# Shaping a minibinder against an ImmA/IrrE peptidase

The target is an ImmA/IrrE family metallo-endopeptidase from Vagococcus, or possibly one domain of it: MNKLESIYNRTKTFNPFLIAEHEGIEYKYVEASLEFEGQTSNVLGKPLIILNSSLIDSPKKFVVMAHEVCHVLLHNGLISYYTLGSLQQSKMEYEANKFTSILLINFFVEHTGDMPDSFQAIKSAFMLEDDYEKFYFDWRDYYSLIFKIQYMKN

The starting binder has 94 residues: MKVTRADVLDFLEERADEVLALAAIARRIANGEATDADYVELARLQDALRDEGGDLFDGPPPSVFDLFGEVFDAAVREGLTPEEFRRRLRELRR

Folding the sequences together gives this model.
Amino acid sequence: MNKLESIYNRTKTFNPFLIAEHEGIEYKYVEASLEFEGQTSNVLGKPLIILNSSLIDSPKKFVVMAHEVCHVLLHNGLISYYTLGSLQQSKMEYEANKFTSILLINFFVEHTGDMPDSFQAIKSAFMLEDDYEKFYFDWRDYYSLIFKIQYMKN
Amino acid sequence: MKVTRADVLDFLEERADEVLALAAIARRIANGEATDADYVELARLQDALRDEGGDLFDGPPPSVFDLFGEVFDAAVREGLTPEEFRRRLRELRR
């Protein structure tokens, strides 16, 4: 939560592509098999996000990009790809999925001007997998970061 | 976590071909010479090394990540041959 608020204060957006550009994170679309969606790498200390070019015209690109941006910003370093043990890897992926969910709720509000009225609305907007639903319900109860900042009452 | 410096060096030596292949791709990216296939193979090799490492990296990251980073960055910057890579690993064991 504090990390996402800090990112918004610096970038003034929840669009993961604009966040990457502001943070100096290079990304590249490549031709690949449909199994490949995206991955974060680090080349001589410079983060690089690799995306399947099949995503260019799909709203799913925002889910994939948000997930990879999380790995750069929260799991930074050459081995930032993961603490490779099963427990640490599970924790890192949980954090990435949580970050992705919260960011996309706020991006939805930024783009549409309204809070999503259901998980189905945001799932449809970004082609989310059902396993994101638990993060949606946890976050919905606290208002989006945009509305939280605007309202001062909570 | 029970991972030691020697465990990391043993992993790098056992997987030297994969590490050097990854470094060669990273070098091509840094030089602006990489193809789309290079980027996909970079991702595949990263996943393979992560999976092969298993519990090796369950410890706190600073020392394990520093050692891997030093060796990998050297392989990228210097274009190490397999013999030079193995020599570098032997030096690091001392």
């Amino acid at each position: 939560m504090n990390k996402l608020e800090s990112i918004y204060n610096r970038t003034k957006t929840f669009n993961p592509f604009l966040i990457a550009e502001h943070e100096g994170i290079e990304y590249k679309y490549v031709e690949a098999s449909l199994e490949f969606e995206g991955q974060t790498s680090n080349v001589l200390g410079k983060p690089l996000i690799i995306l399947n070019s099949s995503l260019i015209d799909s709203p799913k690109k925002f889910v994939v990009m948000a997930h990879e941006v999380c790995h750069v910003l929260l799991h930074n370093g050459l081995i930032s790809y993961y603490t490779l043990g099963s427990l640490q890897q599970s924790k890192m992926e949980y954090e990435a999925n949580k970050f992705t969910s919260i960011l996309l709720i706020n991006f939805f509000v930024e783009h549409t001007g309204d809070m999503p009225d259901s998980f189905q609305a945001i799932k449809s907007a970004f082609m989310l997998e059902d396993d994101y639903e638990k993060f949606y319900f946890d976050w919905r109860d606290y208002y989006s970061l945009i509305f939280k900042i605007q309202y001062m009452k909570n | 976590m029970k991972v030691t410096r020697a465990d990391v060096l043993d992993f790098l030596e056992e997987r030297a071909d994969e590490v050097l292949a990854l470094a060669a791709i990273a070098r091509r990216i840094a030089n602006g010479e990489a193809t789309d296939a290079d980027y996909v193979e970079l991702a595949r090799l990263q996943d393979a090394l992560r999976d092969e490492g298993g519990d090796l990296f369950d410890g706190p990251p600073p020392s394990v990540f520093d050692l891997f980073g030093e060796v990998f960055d050297a392989a990228v910057r210097e274009g190490l041959t397999p013999e030079e890579f193995r020599r570098r690993l032997r030096e690091l064991r001392r």

The site spans the target's strands around K28, S41 and I50, neighboring loops, and the stretch from I79 to Q89. The binder's helix 2 lies across it, flanked by helices 1 and 3. All structures and binding outcomes here are computational estimates, and none has been measured.

Each trial edits the template, the best binder so far, which stays unchanged unless predicted binding improves.

## Helix 2 and the target's strands

What happens with A30T+V40L? The binder's A30 grazes the target's V43 and L44, while V40 rests on the target's A32. The pair is predicted to be harmless but no better, so the template stays. T30 meets the target's L44 and L40 spreads to its V30 and F36, but the binder's A43 and R77 lose packing, perhaps canceling the gain.

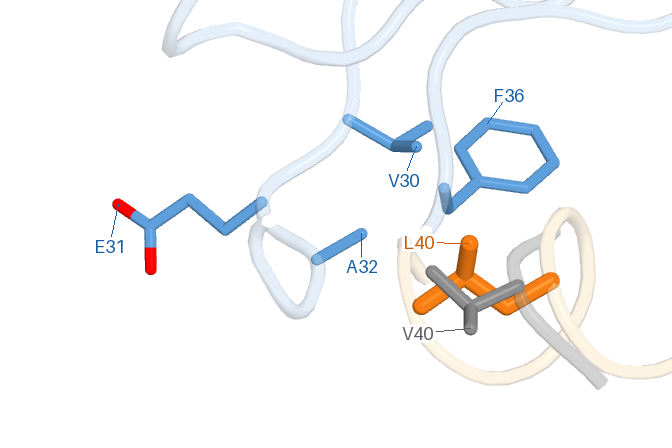
V40L near the target's V30, A32 and F36, with the old side chain gray, the new one orange and target residues blue. The close-ups each come from a single predicted structure, whose polar contacts are dashed; a bond that most other predictions lack is treated as absent in the text.

How about Q46L+L49I? Q46 hydrogen-bonds to the target's S41 and T40 backbone, while L49 has no steady partner. Predicted binding is greatly reduced, and the binder cannot be placed with confidence. Leucine's side chain cannot hydrogen-bond, a likely cause, though L49I may contribute.

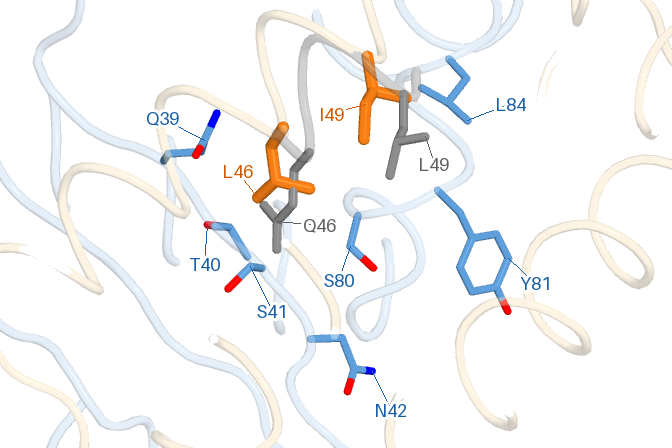
Q46L+L49I near the target's T40, S41 and Y81.

What does D36A+G69L do? D36 lies against the target's V30 and hydrogen-bonds to its E31 backbone; G69 makes no lasting contact. These edits are predicted to be harmful. A36 only brushes the target's E31 and L69 finds no partner, so the lost polar contact probably matters.

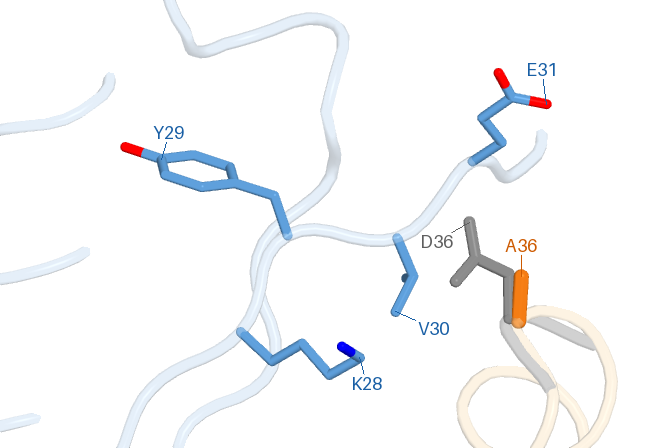
D36A near the target's K28, V30 and E31.

How does Y39W+R50M+G54W+D58I fare? Y39 covers the target's K28, V30, L48 and I50, R50 leans on its L84, and G54 and D58 lie by its G85. Predicted binding is reduced. M50 and W54 find packing between the target's S80 and S86, but W39 leaves its V30 and I58 sits idle. The binder's D36 trades its earlier contacts for a salt bridge to the target's K28. The added bulk may unsettle helix 2.

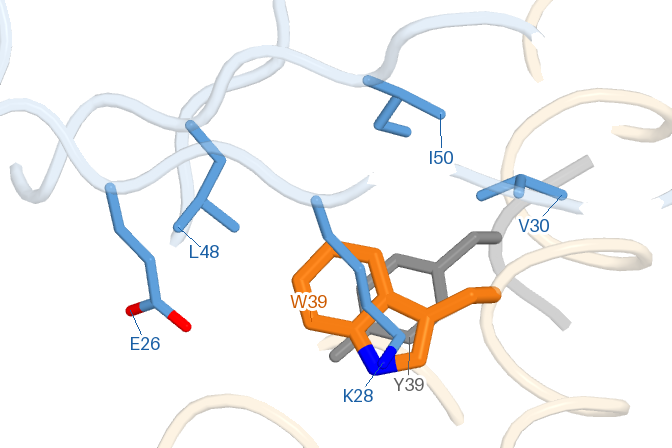
Y39W near the target's K28, V30, L48 and I50.

What comes of A43V+F68Y? The binder's A43 touches the target's F36 and Q39, while F68 has no regular partner. Predicted binding is improved, and this becomes the template. The binder shifts, its V43 also reaches the target's I50, and Y68 settles on the target's T83. Valine plausibly fills a hydrophobic gap, although either edit could be responsible.

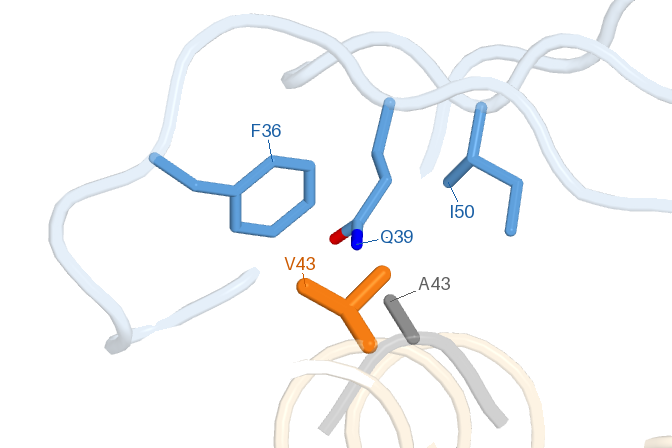
A43V near the target's F36, Q39 and I50.

## Helices 2 and 3 and the target's loops

Where does R50I+D55H+E70I+D73W lead? R50 now skims the target's Y82 and L84, D55 hydrogen-bonds to its S86, D73 rests on its L44, and E70 is unengaged. The set is predicted to be very harmful, leaving no reliable arrangement. Replacing so many charged residues obscures the cause.

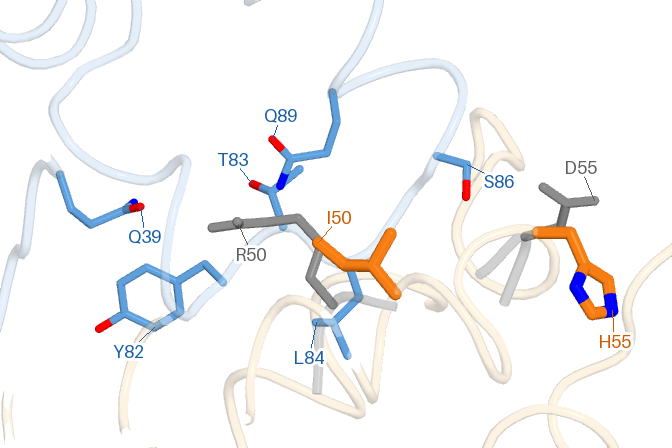
R50I+D55H near the target's Y82, L84, S86 and Q89.

And Q46N+V76S? Q46 still bonds to the target's T40 backbone and S41, and V76 touches its L44. Predicted binding is reduced. The binder shifts, and N46 bonds to the target's Q39 and S41 but misses T40. S76 keeps the target's L44, which the binder's D73 loses. Together with Q46L, this suggests that position 46 needs both polarity and reach.

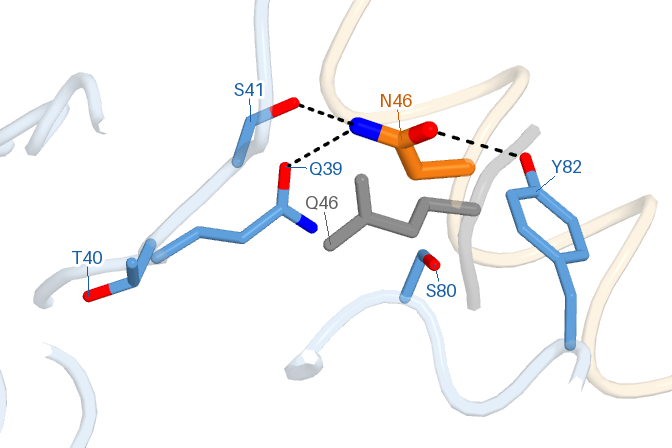
Q46N near the target's Q39, T40 and S41.

What follows from V40F+L49K+D73Y+R77M? V40 contacts the target's A32, D73 and R77 meet its L44, and L49 remains unpartnered. Predicted binding is sharply reduced, with no dependable placement. The new aromatic rings may crowd the interface, but there are no trustworthy contacts to confirm it.

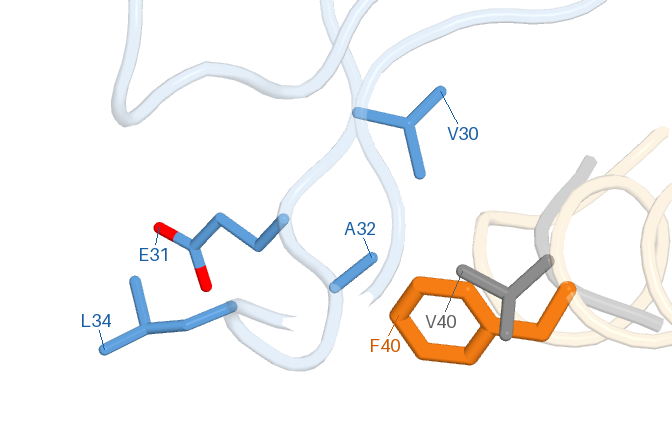
V40F near the target's V30, A32 and L34.

What about G54A+F65M? G54 grazes the target's G85 and S86, and F65 lies on its L84. The pair is predicted to be helpful and joins the template. As the binder shifts, M65 meets the target's Y81 and Q46 gains a hydrogen bond to its Q39. A54 has no steady contact, but may stabilize the helix, while flexible methionine may fit more easily than a ring.

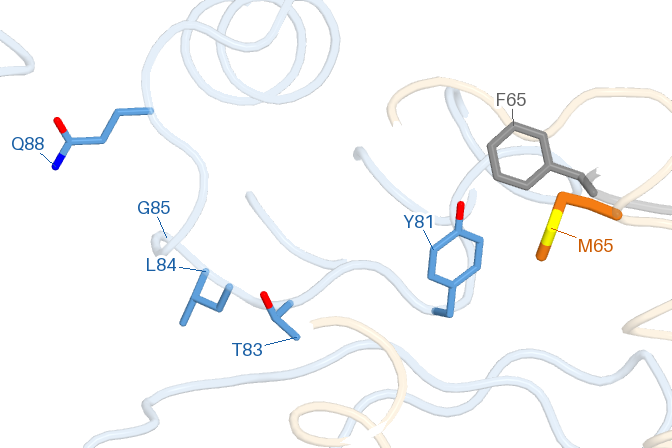
F65M near the target's Y81, T83 and L84.

How does L42F+M65N turn out? The binder's L42 lightly touches the target's S41 and I50, and M65 rests on its Y81. Predicted binding is reduced. In a shifted complex F42 presses on both neighbors, but N65 loses its partner and the binder's Y39 leaves the target's L48. Asparagine is probably too short and polar to replace methionine.

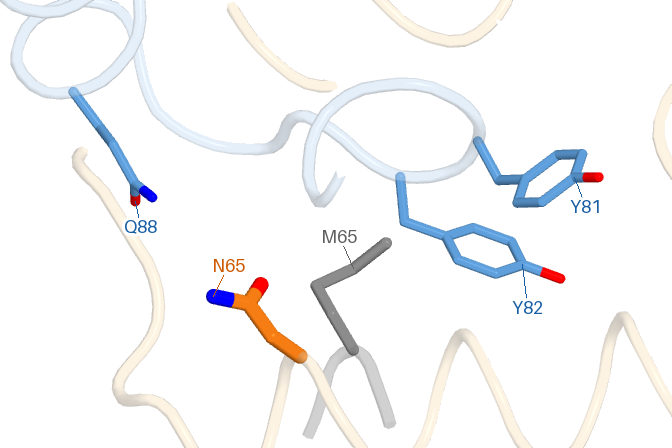
M65N near the target's Y81, Y82 and Q88.

What is the effect of V40Y+G59W+P60Y+P61I? V40 now touches the target's V30, A32 and L34, while the three loop residues lack stable contacts. The combination is predicted to be harmful. Y40 keeps only the target's A32, and Y60 reaches its Q88, but the binder's Q46 loses its bond to the target's T40. Tyrosine may fit poorly at 40, and removing glycine and prolines may reshape the loop.

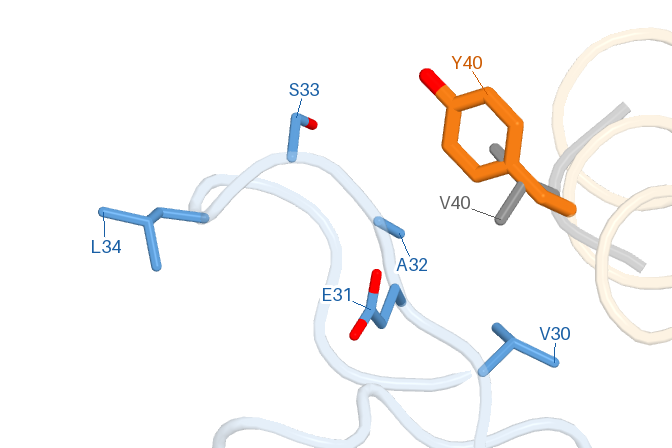
V40Y near the target's V30, A32 and L34.

What happens with D47E+D73E? D47 hydrogen-bonds to the target's Q39, and D73 sits against its L44. Predicted binding is greatly reduced. E47 loses the bond and E73 loses its contact. The charges are unchanged, so side-chain length likely matters at one or both positions.

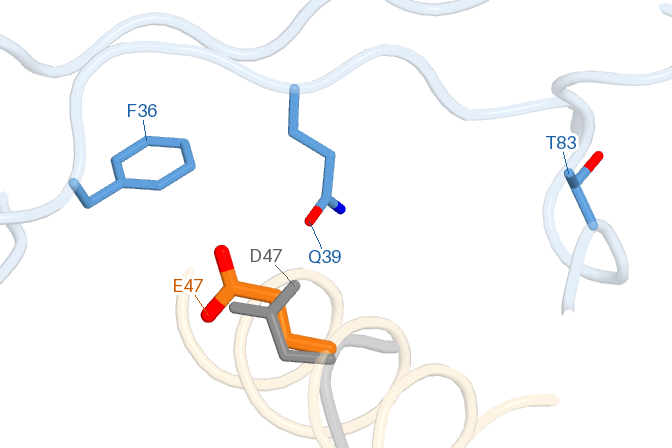
D47E near the target's F36, Q39 and T83.

## Helices 1 and 2 across the site

How does L22K+A26V+R50Q+R87A fare? A26 brushes the target's V43 and R50 rests on its Y82; the binder's L22 and R87 have no steady partners. Predicted binding is improved, so the template takes these edits. K22 hydrogen-bonds to the target's S80 backbone and V26 nestles against its V43. Q50 bonds to the target's Q89 and L84 backbone, while A87 stays uninvolved. Glutamine can both donate and accept hydrogen bonds, which may suit this loop, but no edit is tested alone.

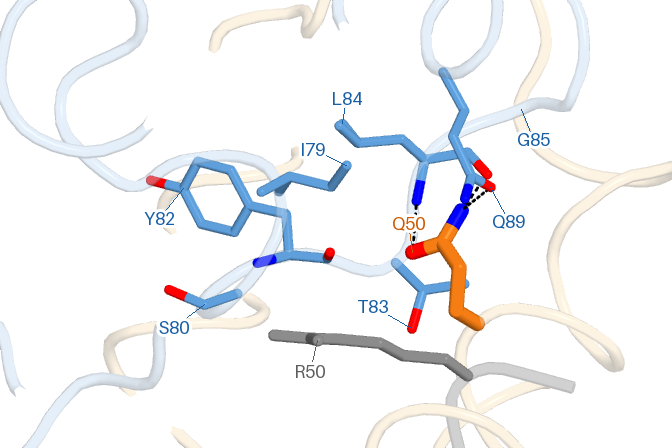
R50Q near the target's T83, L84 and Q89.

What does Y39L+V40I+L49P+R77I bring? Y39 spans the target's K28, V30, L48 and I50, and V40 meets its A32 and L34. L49 skims the target's T83, and R77 lies on its L44. The set is predicted to be very harmful. L39 loses the target's L48, I40 exchanges its L34 for V30, and I77 holds on. The binder's Q46 and A54 lose bonds to the target's backbone, possibly because proline distorts helix 2.

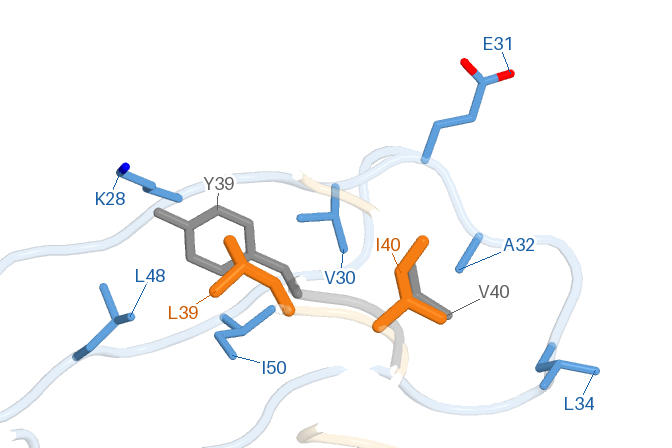
Y39L+V40I near the target's V30, A32, L48 and I50.

And D36N+L42R+L49K+G59E? D36 now forms a salt bridge with the target's K28, L42 packs against its I50, L49 grazes its T83, and G59 is unpartnered. Predicted binding is much reduced. N36 bonds instead to the target's E31 backbone and R42 to its S41, while K49 and E59 add little. The binder's I29 and Y39 leave the target's L48. The new hydrogen bonds apparently cannot replace the salt bridge and hydrophobic packing.

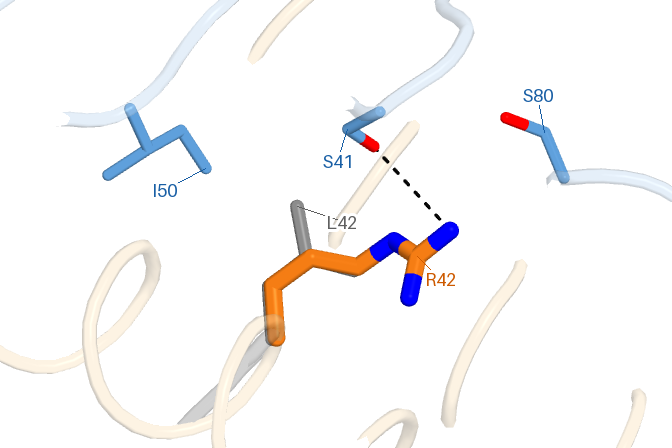
L42R near the target's S41, I50 and S80.

## What the target wants

The best design carries L22K+A26V+A43V+R50Q+G54A+F65M+F68Y+R87A, and its predicted binding is greatly improved over the start: MKVTRADVLDFLEERADEVLAKAAIVRRIANGEATDADYVELVRLQDALQDEGADLFDGPPPSVMDLYGEVFDAAVREGLTPEEFRARLRELRR

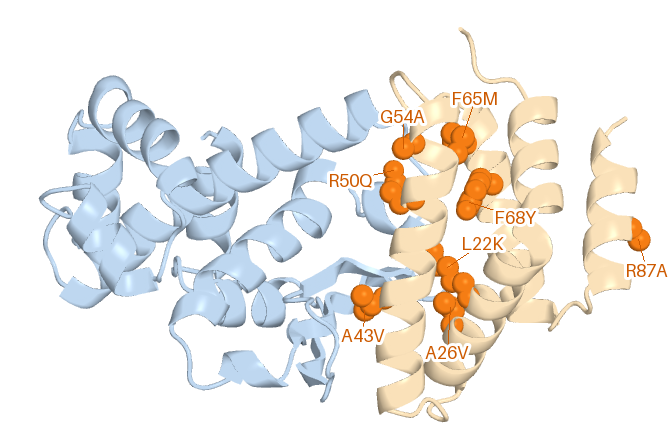
The whole final complex, with the target pale blue, the binder pale orange and side chains that differ from the start as orange spheres.

The predictions favor a helix 2 that combines snug packing with well-placed polar groups. The binder's Y39 and medium-sized hydrophobic residues at 40, 42 and 43 cover the target's V30, A32, F36, L48 and I50. The binder's D36 pairs with the target's K28, Q46 and D47 bond to its Q39 to S41 strand, and Q50 bonds to its L84 and Q89.

On the flanks, the favored design puts V26 and I29 against the target's V43, K22 at its S80 backbone, and M65 and Y68 on its Y82. The binder's D73, V76 and R77 surround the target's L44.

The predictions discourage aromatic rings at binder position 40, replacing D36, Y39, Q46, D47 or D73, and polar residues at 65. Every set that changes L49 also fares very poorly, although its sparse contacts do not explain why. Because edits always come in groups, these preferences for individual positions remain inferences.